Student: The target is the flagellar protein FliJ from Bartonella: MPTQSQRYARLLKAQKLVKARDEAELEGTQSQRSALEDEDKFLFSLMENGSQSDLFDPMMISRRLEKNARNEAVLDNLIVKQRKTLLQSTRRCDVIDEKRKAAEDLEERKELAKMLEEYVAAKIVKDTSLG

The starting antibody Fv is: VH: EVQLVESGGGLVQPGGSLRLSCAASGYTFRYNIVNWVRQAPGKGLEWVGMIRASSDIKRYNQKFKDRFTISVDKSKNTLYLQMNSLRAEDTAVYYCARDGDGPYDWTFAYWGQGTLVTVSS VL: DIQMTQSPSSLSASVGDRVTITCRASKTVSNMLAWYQQKPGKAPKLLIYSASTLQSGVPSRFSGSGSGTDFTLTISSLQPEDFATYYCQQMYILPYTFGQGTKVEIK

The two are predicted to dock like this:
């Protein structure tokens, strides 16, 4: 029969998996956002030095920067949502862990009280049986 | 409608510093390229630099050799130009300018009214 | 840096005249050229981008042509509101550069 602290520990384990999923989704979105930043920096370096390159095409660079701007806007909005989701799942983990610790403390105190009662009862039985 | 309003100009001594602001309304700076352009009294236009805030890309006319720094405060939708080690030849009206909204419209389609910086003893 | 040279530096014209302003780049700028109009005390106003594309809201009497190094702004029939200074600007490579300007004055 699980104790209350064991029930909370099992719930905490499940909630930590939800939090880990939320973390992975945010990290994936942030990685995509960073890749757009890196591409923008590369495209700007072509604008500074690329007039000597066979690959230099200012109109294509402009189109790519415009597409990247739209994608950055989408990803930035998604990151805001994913951060809120992660904050919520993190707080749920914290609340469950606080309840688990409180249940653990209560169970420890009850077990100590039970052991004291058994000691006292065993001493009473021994004293009455001598005689 | 898009509006750009520069502020922070004034009189400053040679060697001094000044920070200009460009506040935007009707649109955000986040995903556009925004430029600083200056014009000395009675003279032509000179590109100072640009920022693409979404990627934190800043580019400067090398003439200014790290004396000028462009930054953006996205929460205030405000562009800044920090000018240090000012010289008399930096006296000019300073404009902020933004590219247009359409495809292939990356010229300076929107301009502020400008703010005058005078560098004089 | 790409130097942009405008001709003439100034001109005088009458209302109704055909006005032509030229802009020469020291290196090819493909079609990455814009034209601006500026009146005293005002910010520049974009007229033409991509060498020949008319900005929204700009009268059809303005037109642009050219590619590579040689570009032309034409006003087919000058109006009273067209007396201003005109600048070309290349957007091909950084740093962006402007021509020195052409002042169009009333005759």
């Amino acid at each position: 029969m699980p104790t209350q602290s064991q029930r909370y520990a099992r719930l905490l384990k499940a909630q930590k998996l939800v939090k880990a999923r939320d973390e992975a989704e945010l990290e994936g979105t942030q990685s995509q956002r960073s890749a757009l930043e890196d591409e923008d920096k590369f495209l700007f370096s072509l604008m500074e030095n690329g007039s000597q390159s066979d690959l230099f095409d200012p109109m294509m660079i402009s189109r790519r920067l415009e597409k990247n701007a739209r994608n950055e806007a989408v990803l930035d909005n998604l990151i805001v949502k994913q951060r809120k989701t992660l904050l919520q799942s993190t707080r749920r983990c914290d609340v469950i862990d606080e309840k688990r610790k409180a249940a653990e403390d209560l169970e420890e105190r009850k077990e100590l009280a039970k052991m004291l009662e058994e000691y006292v009862a065993a001493k009473i039985v021994k004293d009455t049986s001598l005689g | 409608e898009v509006q750009l309003v520069e502020s922070g100009g004034g009189l400053v001594q040679p060697g001094g510093s000044l920070r200009l602001s460009c506040a935007a309304s009707g649109y955000t700076f986040r995903y556009n390229i925004v430029n600083w352009v200056r014009q000395a009294p009675g003279k032509g236009l000179e590109w100072v630099g640009m920022i693409r805030a979404s990627s934190d890309i800043k580019r400067y006319n090398q003439k200014f050799k790290d004396r000028f720094t462009i930054s953006v405060d996205k929460s205030k939708n405000t562009l800044y130009l920090q000018m240090n080690s000012l010289r008399a030849e930096d006296t000019a009206v300073y404009y902020c300018a933004r590219d247009g909204d359409g495809p292939y419209d990356w010229t300076f389609a929107y301009w502020g009214q400008g703010t005058l910086v005078t560098v004089s003893s | 840096d790409i130097q942009m040279t405008q001709s003439p530096s100034s001109l005088s014209a009458s209302v109704g005249d055909r006005v032509t302003i030229t802009c020469r780049a020291s290196k090819t700028v493909s079609n990455m050229l814009a034209w601006y109009q500026q009146k005293p005390g005002k910010a520049p106003k974009l007229l033409i981008y991509s060498a020949s594309t008319l900005q929204s809201g700009v009268p059809s009497r303005f037109s642009g042509s050219g590619s590579g190094t040689d570009f032309t702004l034409t006003i087919s029939s000058l109006q009273p509101e067209d007396f201003a200074t005109y600048y070309c600007q290349q957007m091909y490579i950084l740093p962006y550069t402007f021509g020195q300007g052409t002042k169009v004055e009333i005759k």

Where do they meet?

Tutor: On a mostly helical surface of FliJ, where acidic Asp40, Glu48 and Glu72 lie near hydrophobic Phe44, Met47 and Leu65, beside a loop carrying Phe56 and Asp57. All structures and binding outcomes here are computed, not measured. Numbering is sequential along each chain, and residues without a heavy-chain or light-chain label belong to the target. Each mutant is compared with the reference, the best design so far.

Student: What happens with heavy-chain I33V, S54G and Y104L? The isoleucine touches Phe44, the serine hydrogen-bonds to Arg33 and Glu72, and the tyrosine meets Met59 and hydrogen-bonds to Arg63.

Tutor: Predicted binding is reduced, and no reliable pose emerges. Losing two hydroxyls and trimming a hydrophobic contact could each contribute.

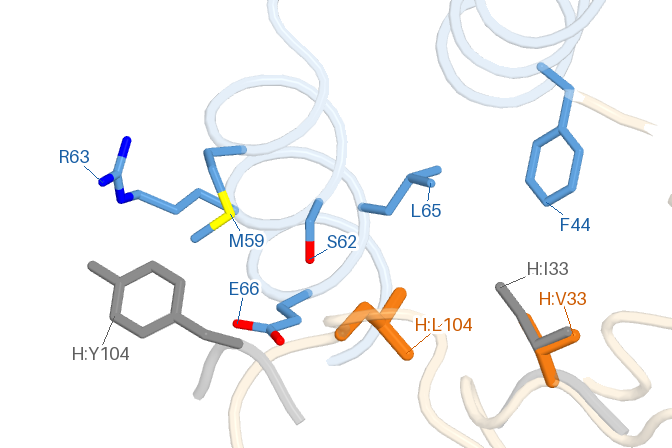
Heavy-chain Y104L and I33V are overlaid on the reference pose near Phe44, Met59 and Arg63, with old side chains gray, new ones orange and target residues blue. In every panel, a dashed line is a polar contact in that particular model; a bond that most other predictions lack is treated as absent in the text.

Student: And heavy-chain I57L with light-chain I93S? The first isoleucine rests against Asp40, Lys41 and Phe44, the second against Ser51 and Phe56.

Tutor: That gives a large predicted loss, with the placement uncertain. Leucine's different branching may fit poorly, or serine may leave Phe56 exposed.

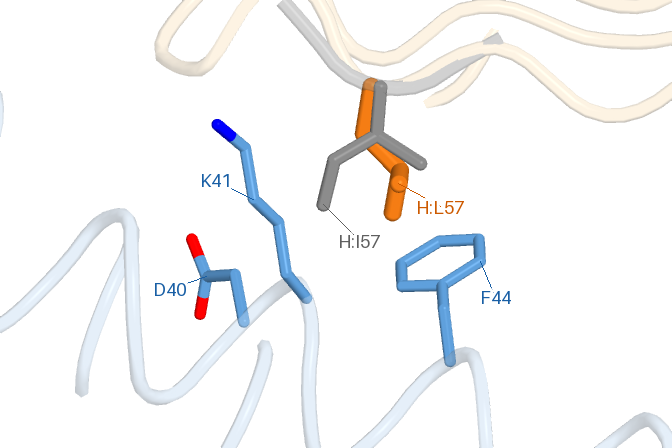
Heavy-chain I57L is overlaid on the reference pose beside Asp40, Lys41 and Phe44.

Student: How about heavy-chain R59V and W106G? The arginine touches Phe44 and forms a salt bridge with Glu48. The tryptophan contacts Met47 and Pro58 and hydrogen-bonds to Ser62.

Tutor: Predicted binding is essentially unchanged, so the reference stays. Valine still reaches Phe44 and Glu48, while glycine makes no lasting contact. Heavy-chain Tyr104 shifts from Met59 and Arg63 to Ser62, and heavy-chain Arg30 pairs with Asp76, which may compensate.

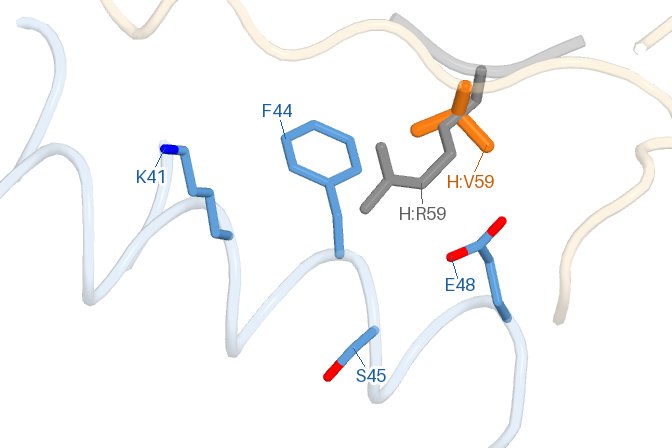
Heavy-chain R59V is shown with Phe44 and Glu48.

Student: What of heavy-chain Y31L, R52L and I57V? The tyrosine touches Glu72 and Ala73 and hydrogen-bonds to Asp76. The arginine forms salt bridges with Asp40 and Glu72 and hydrogen-bonds to the Leu65 backbone. The isoleucine lies along Asp40, Lys41 and Phe44.

Tutor: Predicted binding is sharply reduced, and the complex is poorly defined. I suspect the lost positive charge, though this mutant cannot separate the replacements.

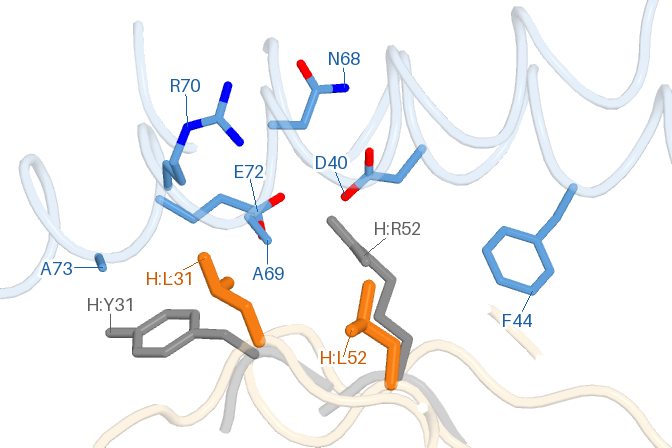
Heavy-chain R52L and Y31L are overlaid on the reference pose near Asp40, Glu72 and Ala73.

Student: Take heavy-chain I33L and S55I. The isoleucine meets Phe44, while the serine sits against Glu37 and hydrogen-bonds to Asp40 and Glu72.

Tutor: The predicted loss is large, with no dependable pose. A bulky hydrocarbon probably suits those carboxylates less than a small hydroxyl does, though the leucine may also contribute.

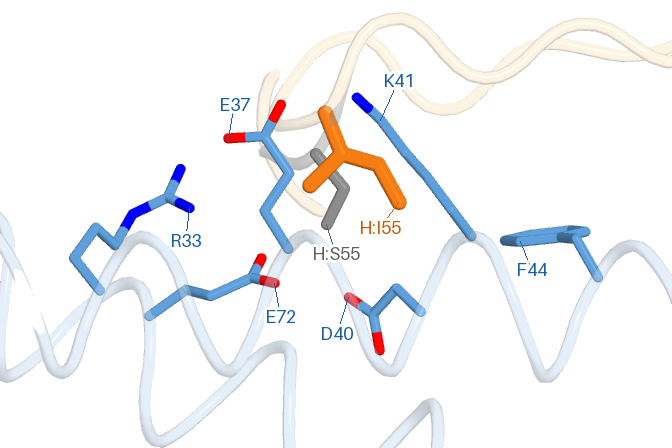
Heavy-chain S55I is shown among Glu37, Asp40 and Glu72.

Student: What does light-chain M32D do, where methionine leans on Pro58?

Tutor: It causes a large predicted loss by itself and leaves the pose unresolved. Aspartate likely covers proline poorly, and its charge may be unwelcome near Asp57.

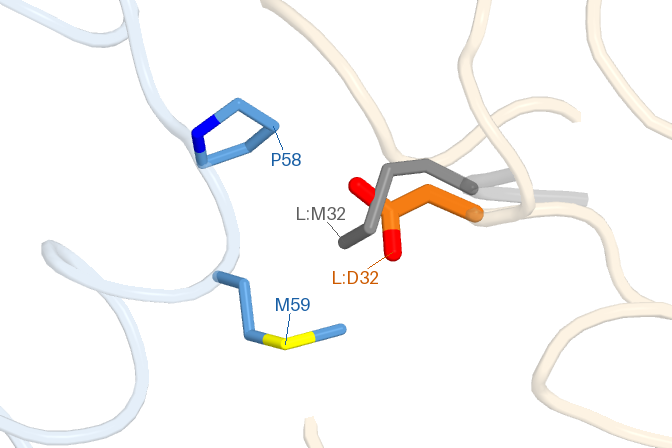
Light-chain M32D is shown beside Pro58 and Met59.

Student: And light-chain N31S with Y96G? The asparagine only grazes Met59, and the tyrosine grazes Met47.

Tutor: Predicted binding is about level, and neither is kept. The new residues make no steady contact, but there was apparently little to lose. Elsewhere, heavy-chain Arg30 pairs with Asp76, and heavy-chain Ser55 loses its bond to Glu72.

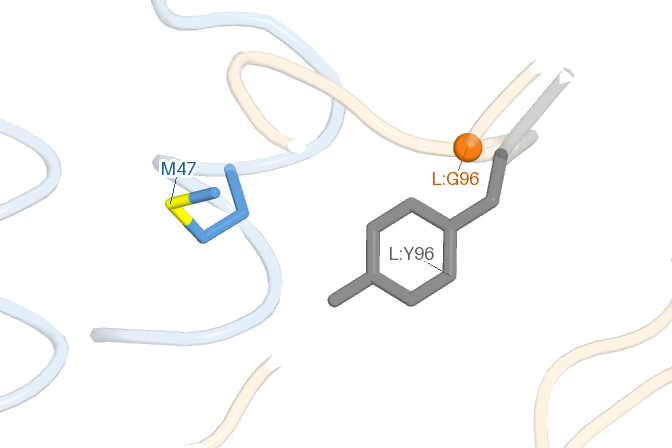
Light-chain Y96G is shown near Met47.

Student: What about heavy-chain R52L alone, replacing the arginine that bridges Asp40 and Glu72 and touches Phe44 and Leu65?

Tutor: Predicted binding is greatly reduced, with no trustworthy placement. Leucine can neither balance the acids nor donate a side-chain hydrogen bond to the Leu65 backbone. This replacement could alone account for the earlier triple mutant's loss.

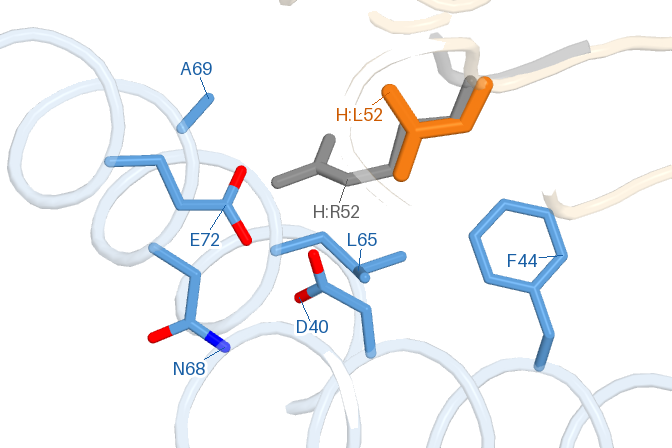
Heavy-chain R52L is shown with Asp40, Phe44, Leu65 and Glu72.

Student: Suppose heavy-chain S55I comes with light-chain I93G. The serine bonds to Asp40 and Glu72, and the isoleucine touches Ser51 and Phe56.

Tutor: A large predicted loss follows, and the pose is unsettled. Both mutants containing heavy-chain S55I fare badly, which suggests the serine matters, although neither isolates it.

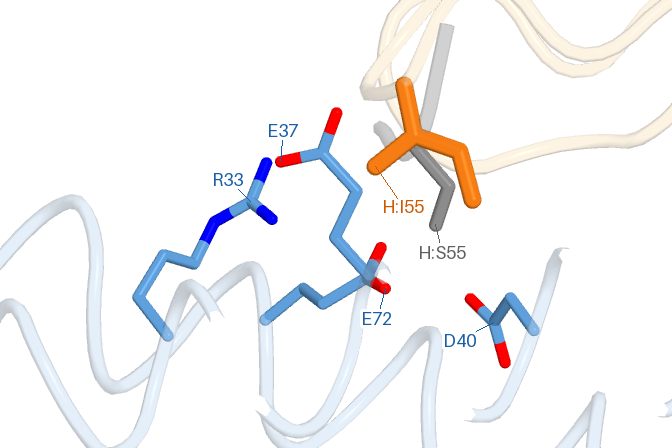
Heavy-chain S55I is shown near Arg33, Asp40 and Glu72.

Student: How does light-chain Y96R fare, given the tyrosine's faint contact with Met47?

Tutor: Predicted binding is improved, and this becomes the reference. Arginine also just brushes Met47. Heavy-chain Pro103 gains a backbone hydrogen bond with Ser62, while heavy-chain Arg52 loses some packing against Asp40 and Leu65. These contacts don't clearly explain the gain.

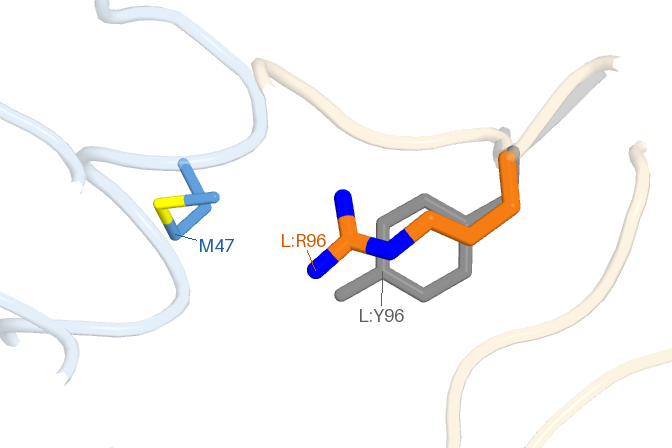
Light-chain Y96R is shown near Met47.

Student: What about heavy-chain P103E with light-chain M32Y? The proline has that Ser62 bond and touches Glu66, and the methionine now covers Pro58 and Met59.

Tutor: There is a predicted gain, and both are carried forward. Glutamate makes no stable contact. Tyrosine keeps the packing and adds hydrogen bonds to Asp57 and the Met59 backbone, while heavy-chain Trp106 bonds to the Pro58 backbone. A ring with a hydroxyl plausibly suits this mixed surface, but the credit belongs to the pair.

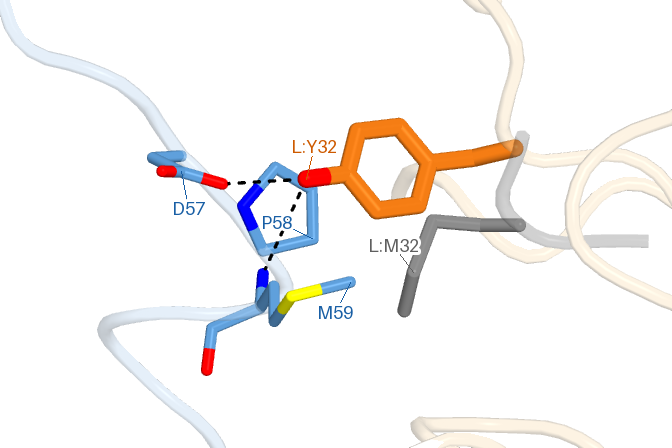
Light-chain M32Y is shown with Asp57, Pro58 and Met59.

Student: And light-chain I93S alone, where isoleucine now touches only Phe56?

Tutor: Predicted binding is virtually unchanged, so isoleucine stays. Serine leaves Phe56 and skims Met47, so that packing seems dispensable. This casts suspicion on heavy-chain I57L in the earlier pairing, although the reference differed then.

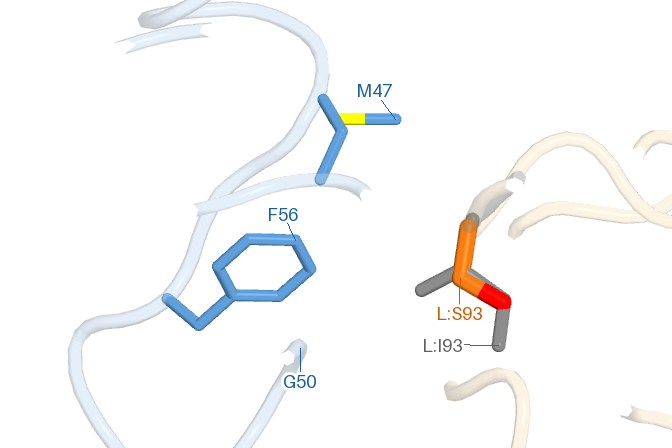
Light-chain I93S is shown with Met47, Gly50 and Phe56.

Student: Consider heavy-chain Y31W and R52K with light-chain L94K. The tyrosine bonds to Asp76, and the arginine bridges Asp40 and Glu72. The leucine contacts Phe44, Met47 and Glu48, sharing a backbone hydrogen bond with Met47.

Tutor: Together they bring a large predicted loss and no convincing pose. Tryptophan may crowd the helix, or the light-chain lysine may put charge against a hydrophobic patch. The heavy-chain lysine at least preserves the original charge.

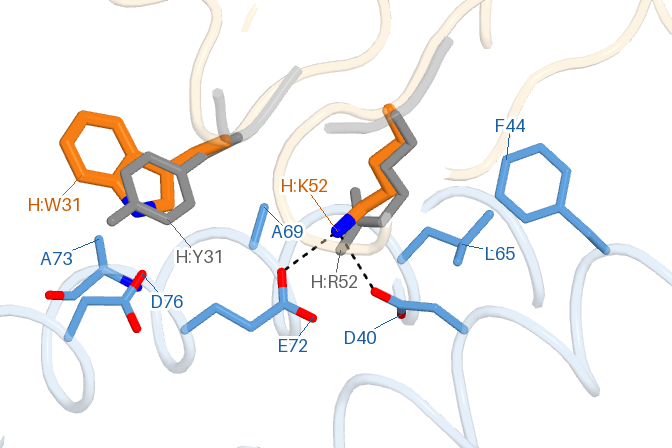
Heavy-chain R52K and Y31W are shown near Asp40, Glu72 and Asp76.

Student: What about heavy-chain R30S with light-chain L94F? The arginine scarcely reaches Asp76, and the leucine lies against Phe44, Met47 and Glu48.

Tutor: Predicted binding holds steady, and the reference stands. Serine has no persistent contact. Phenylalanine loses Glu48 but retains Phe44, Met47 and the backbone bond, suggesting that another hydrophobic side chain can serve here.

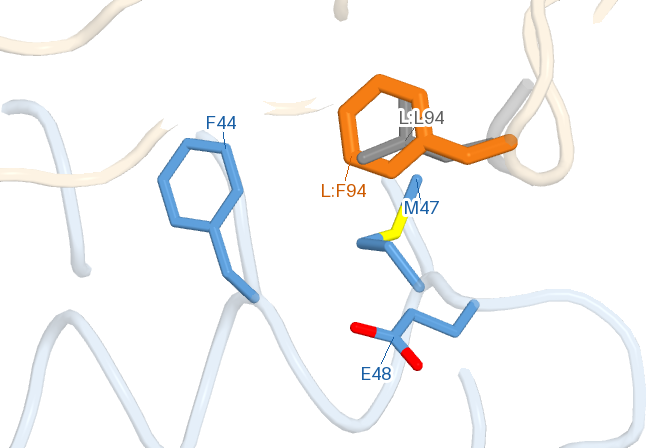
Light-chain L94F is shown against Phe44, Met47 and Glu48.

Student: And heavy-chain R52K, G102S and D105A? The arginine pairs with Asp40 and Glu72, the glycine grazes Glu66, and the aspartate hydrogen-bonds to Ser62.

Tutor: Predicted binding is improved, and all three enter the reference. Lysine keeps both salt bridges and the Leu65 backbone bond. Serine lightly touches Met59, Arg63 and Glu66, and alanine settles against Met59. Exchanging an acid for nonpolar packing may help, but no replacement is isolated. Since lysine is tolerated here, its earlier companions look likelier to have caused that loss.

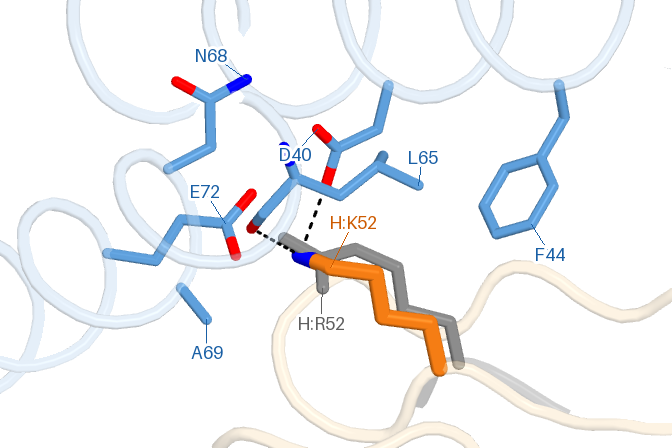
Heavy-chain R52K is shown with Asp40, Phe44, Leu65 and Glu72.

Student: What does heavy-chain W106F do? The tryptophan now spans Phe44, Met47, Pro58, Ser62 and Leu65, and bonds to the Pro58 backbone.

Tutor: It leaves predicted binding much the same and is not adopted. Phenylalanine gives up that bond and Phe44 but reaches Ile61, while heavy-chain Ser102 gains a backbone bond with Ser62. These changes may offset one another.

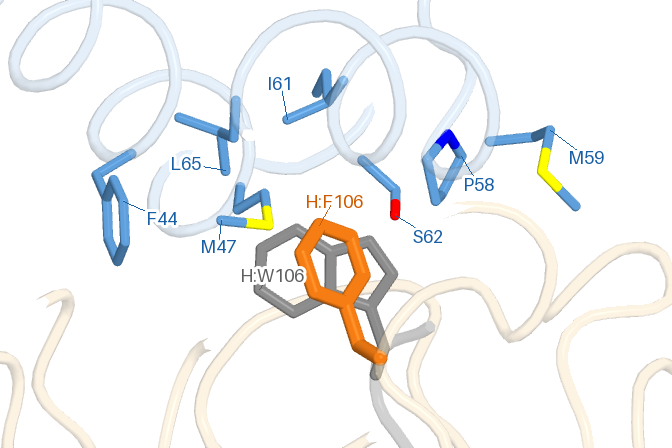
Heavy-chain W106F is shown among Met47, Pro58, Ile61 and Leu65.

Student: What if heavy-chain W106F comes with heavy-chain I57V? The tryptophan has those same contacts, and the isoleucine still touches Asp40, Lys41 and Phe44.

Tutor: Predicted binding is effectively unchanged, so neither is kept. Phenylalanine packs as in the single mutant, and valine retains the isoleucine's partners, perhaps because both branch close to the backbone.

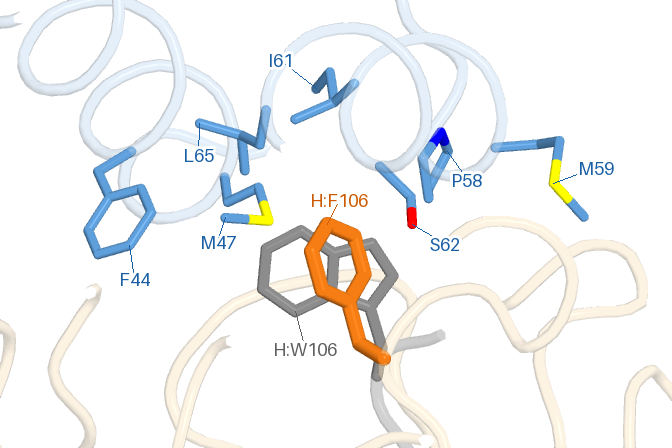
Heavy-chain W106F, from the mutant also carrying heavy-chain I57V, is shown near Met47, Pro58 and Ile61.

Student: Which design is best overall?

Tutor: The one with heavy-chain R52K, G102S, P103E and D105A and light-chain M32Y and Y96R. Its predicted binding is greatly improved over the start, although confidence in the interface is only moderate.

Its sequence is: VH: EVQLVESGGGLVQPGGSLRLSCAASGYTFRYNIVNWVRQAPGKGLEWVGMIKASSDIKRYNQKFKDRFTISVDKSKNTLYLQMNSLRAEDTAVYYCARDGDSEYAWTFAYWGQGTLVTVSS VL: DIQMTQSPSSLSASVGDRVTITCRASKTVSNYLAWYQQKPGKAPKLLIYSASTLQSGVPSRFSGSGSGTDFTLTISSLQPEDFATYYCQQMYILPRTFGQGTKVEIK

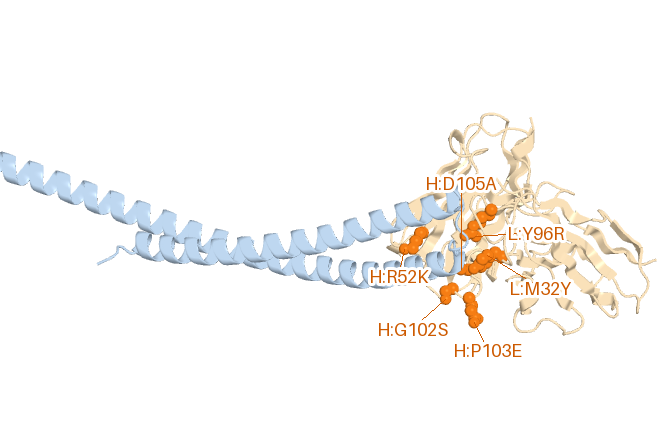
The whole final complex shows the target in pale blue, the binder in pale orange and the side chains that differ from the start as orange spheres.

Student: So what does this target want from a binder?

Tutor: The predictions favor a positive side chain, lysine or arginine, at heavy-chain 52, between Asp40 and Glu72. Small hydroxyls at heavy-chain 54 and 55 appear to support it. Phe44 and Met47 take hydrophobic cover from heavy-chain Ile33 and Met50, isoleucine or valine at heavy-chain 57, and leucine or phenylalanine at light-chain 94. Beside Asp57 and Pro58, the favored design has tyrosine at light-chain 32, with alanine at heavy-chain 105 against Met59. Arginine at light-chain 96 is favored for unclear reasons, while heavy-chain 59 and 106 and light-chain 93 seem tolerant.

The clearest things to avoid are leucine at heavy-chain 52 and aspartate at light-chain 32. On evidence from combined replacements only, the predictions also caution against isoleucine at heavy-chain 55, leucine at heavy-chain 57, tryptophan at heavy-chain 31 and lysine at light-chain 94.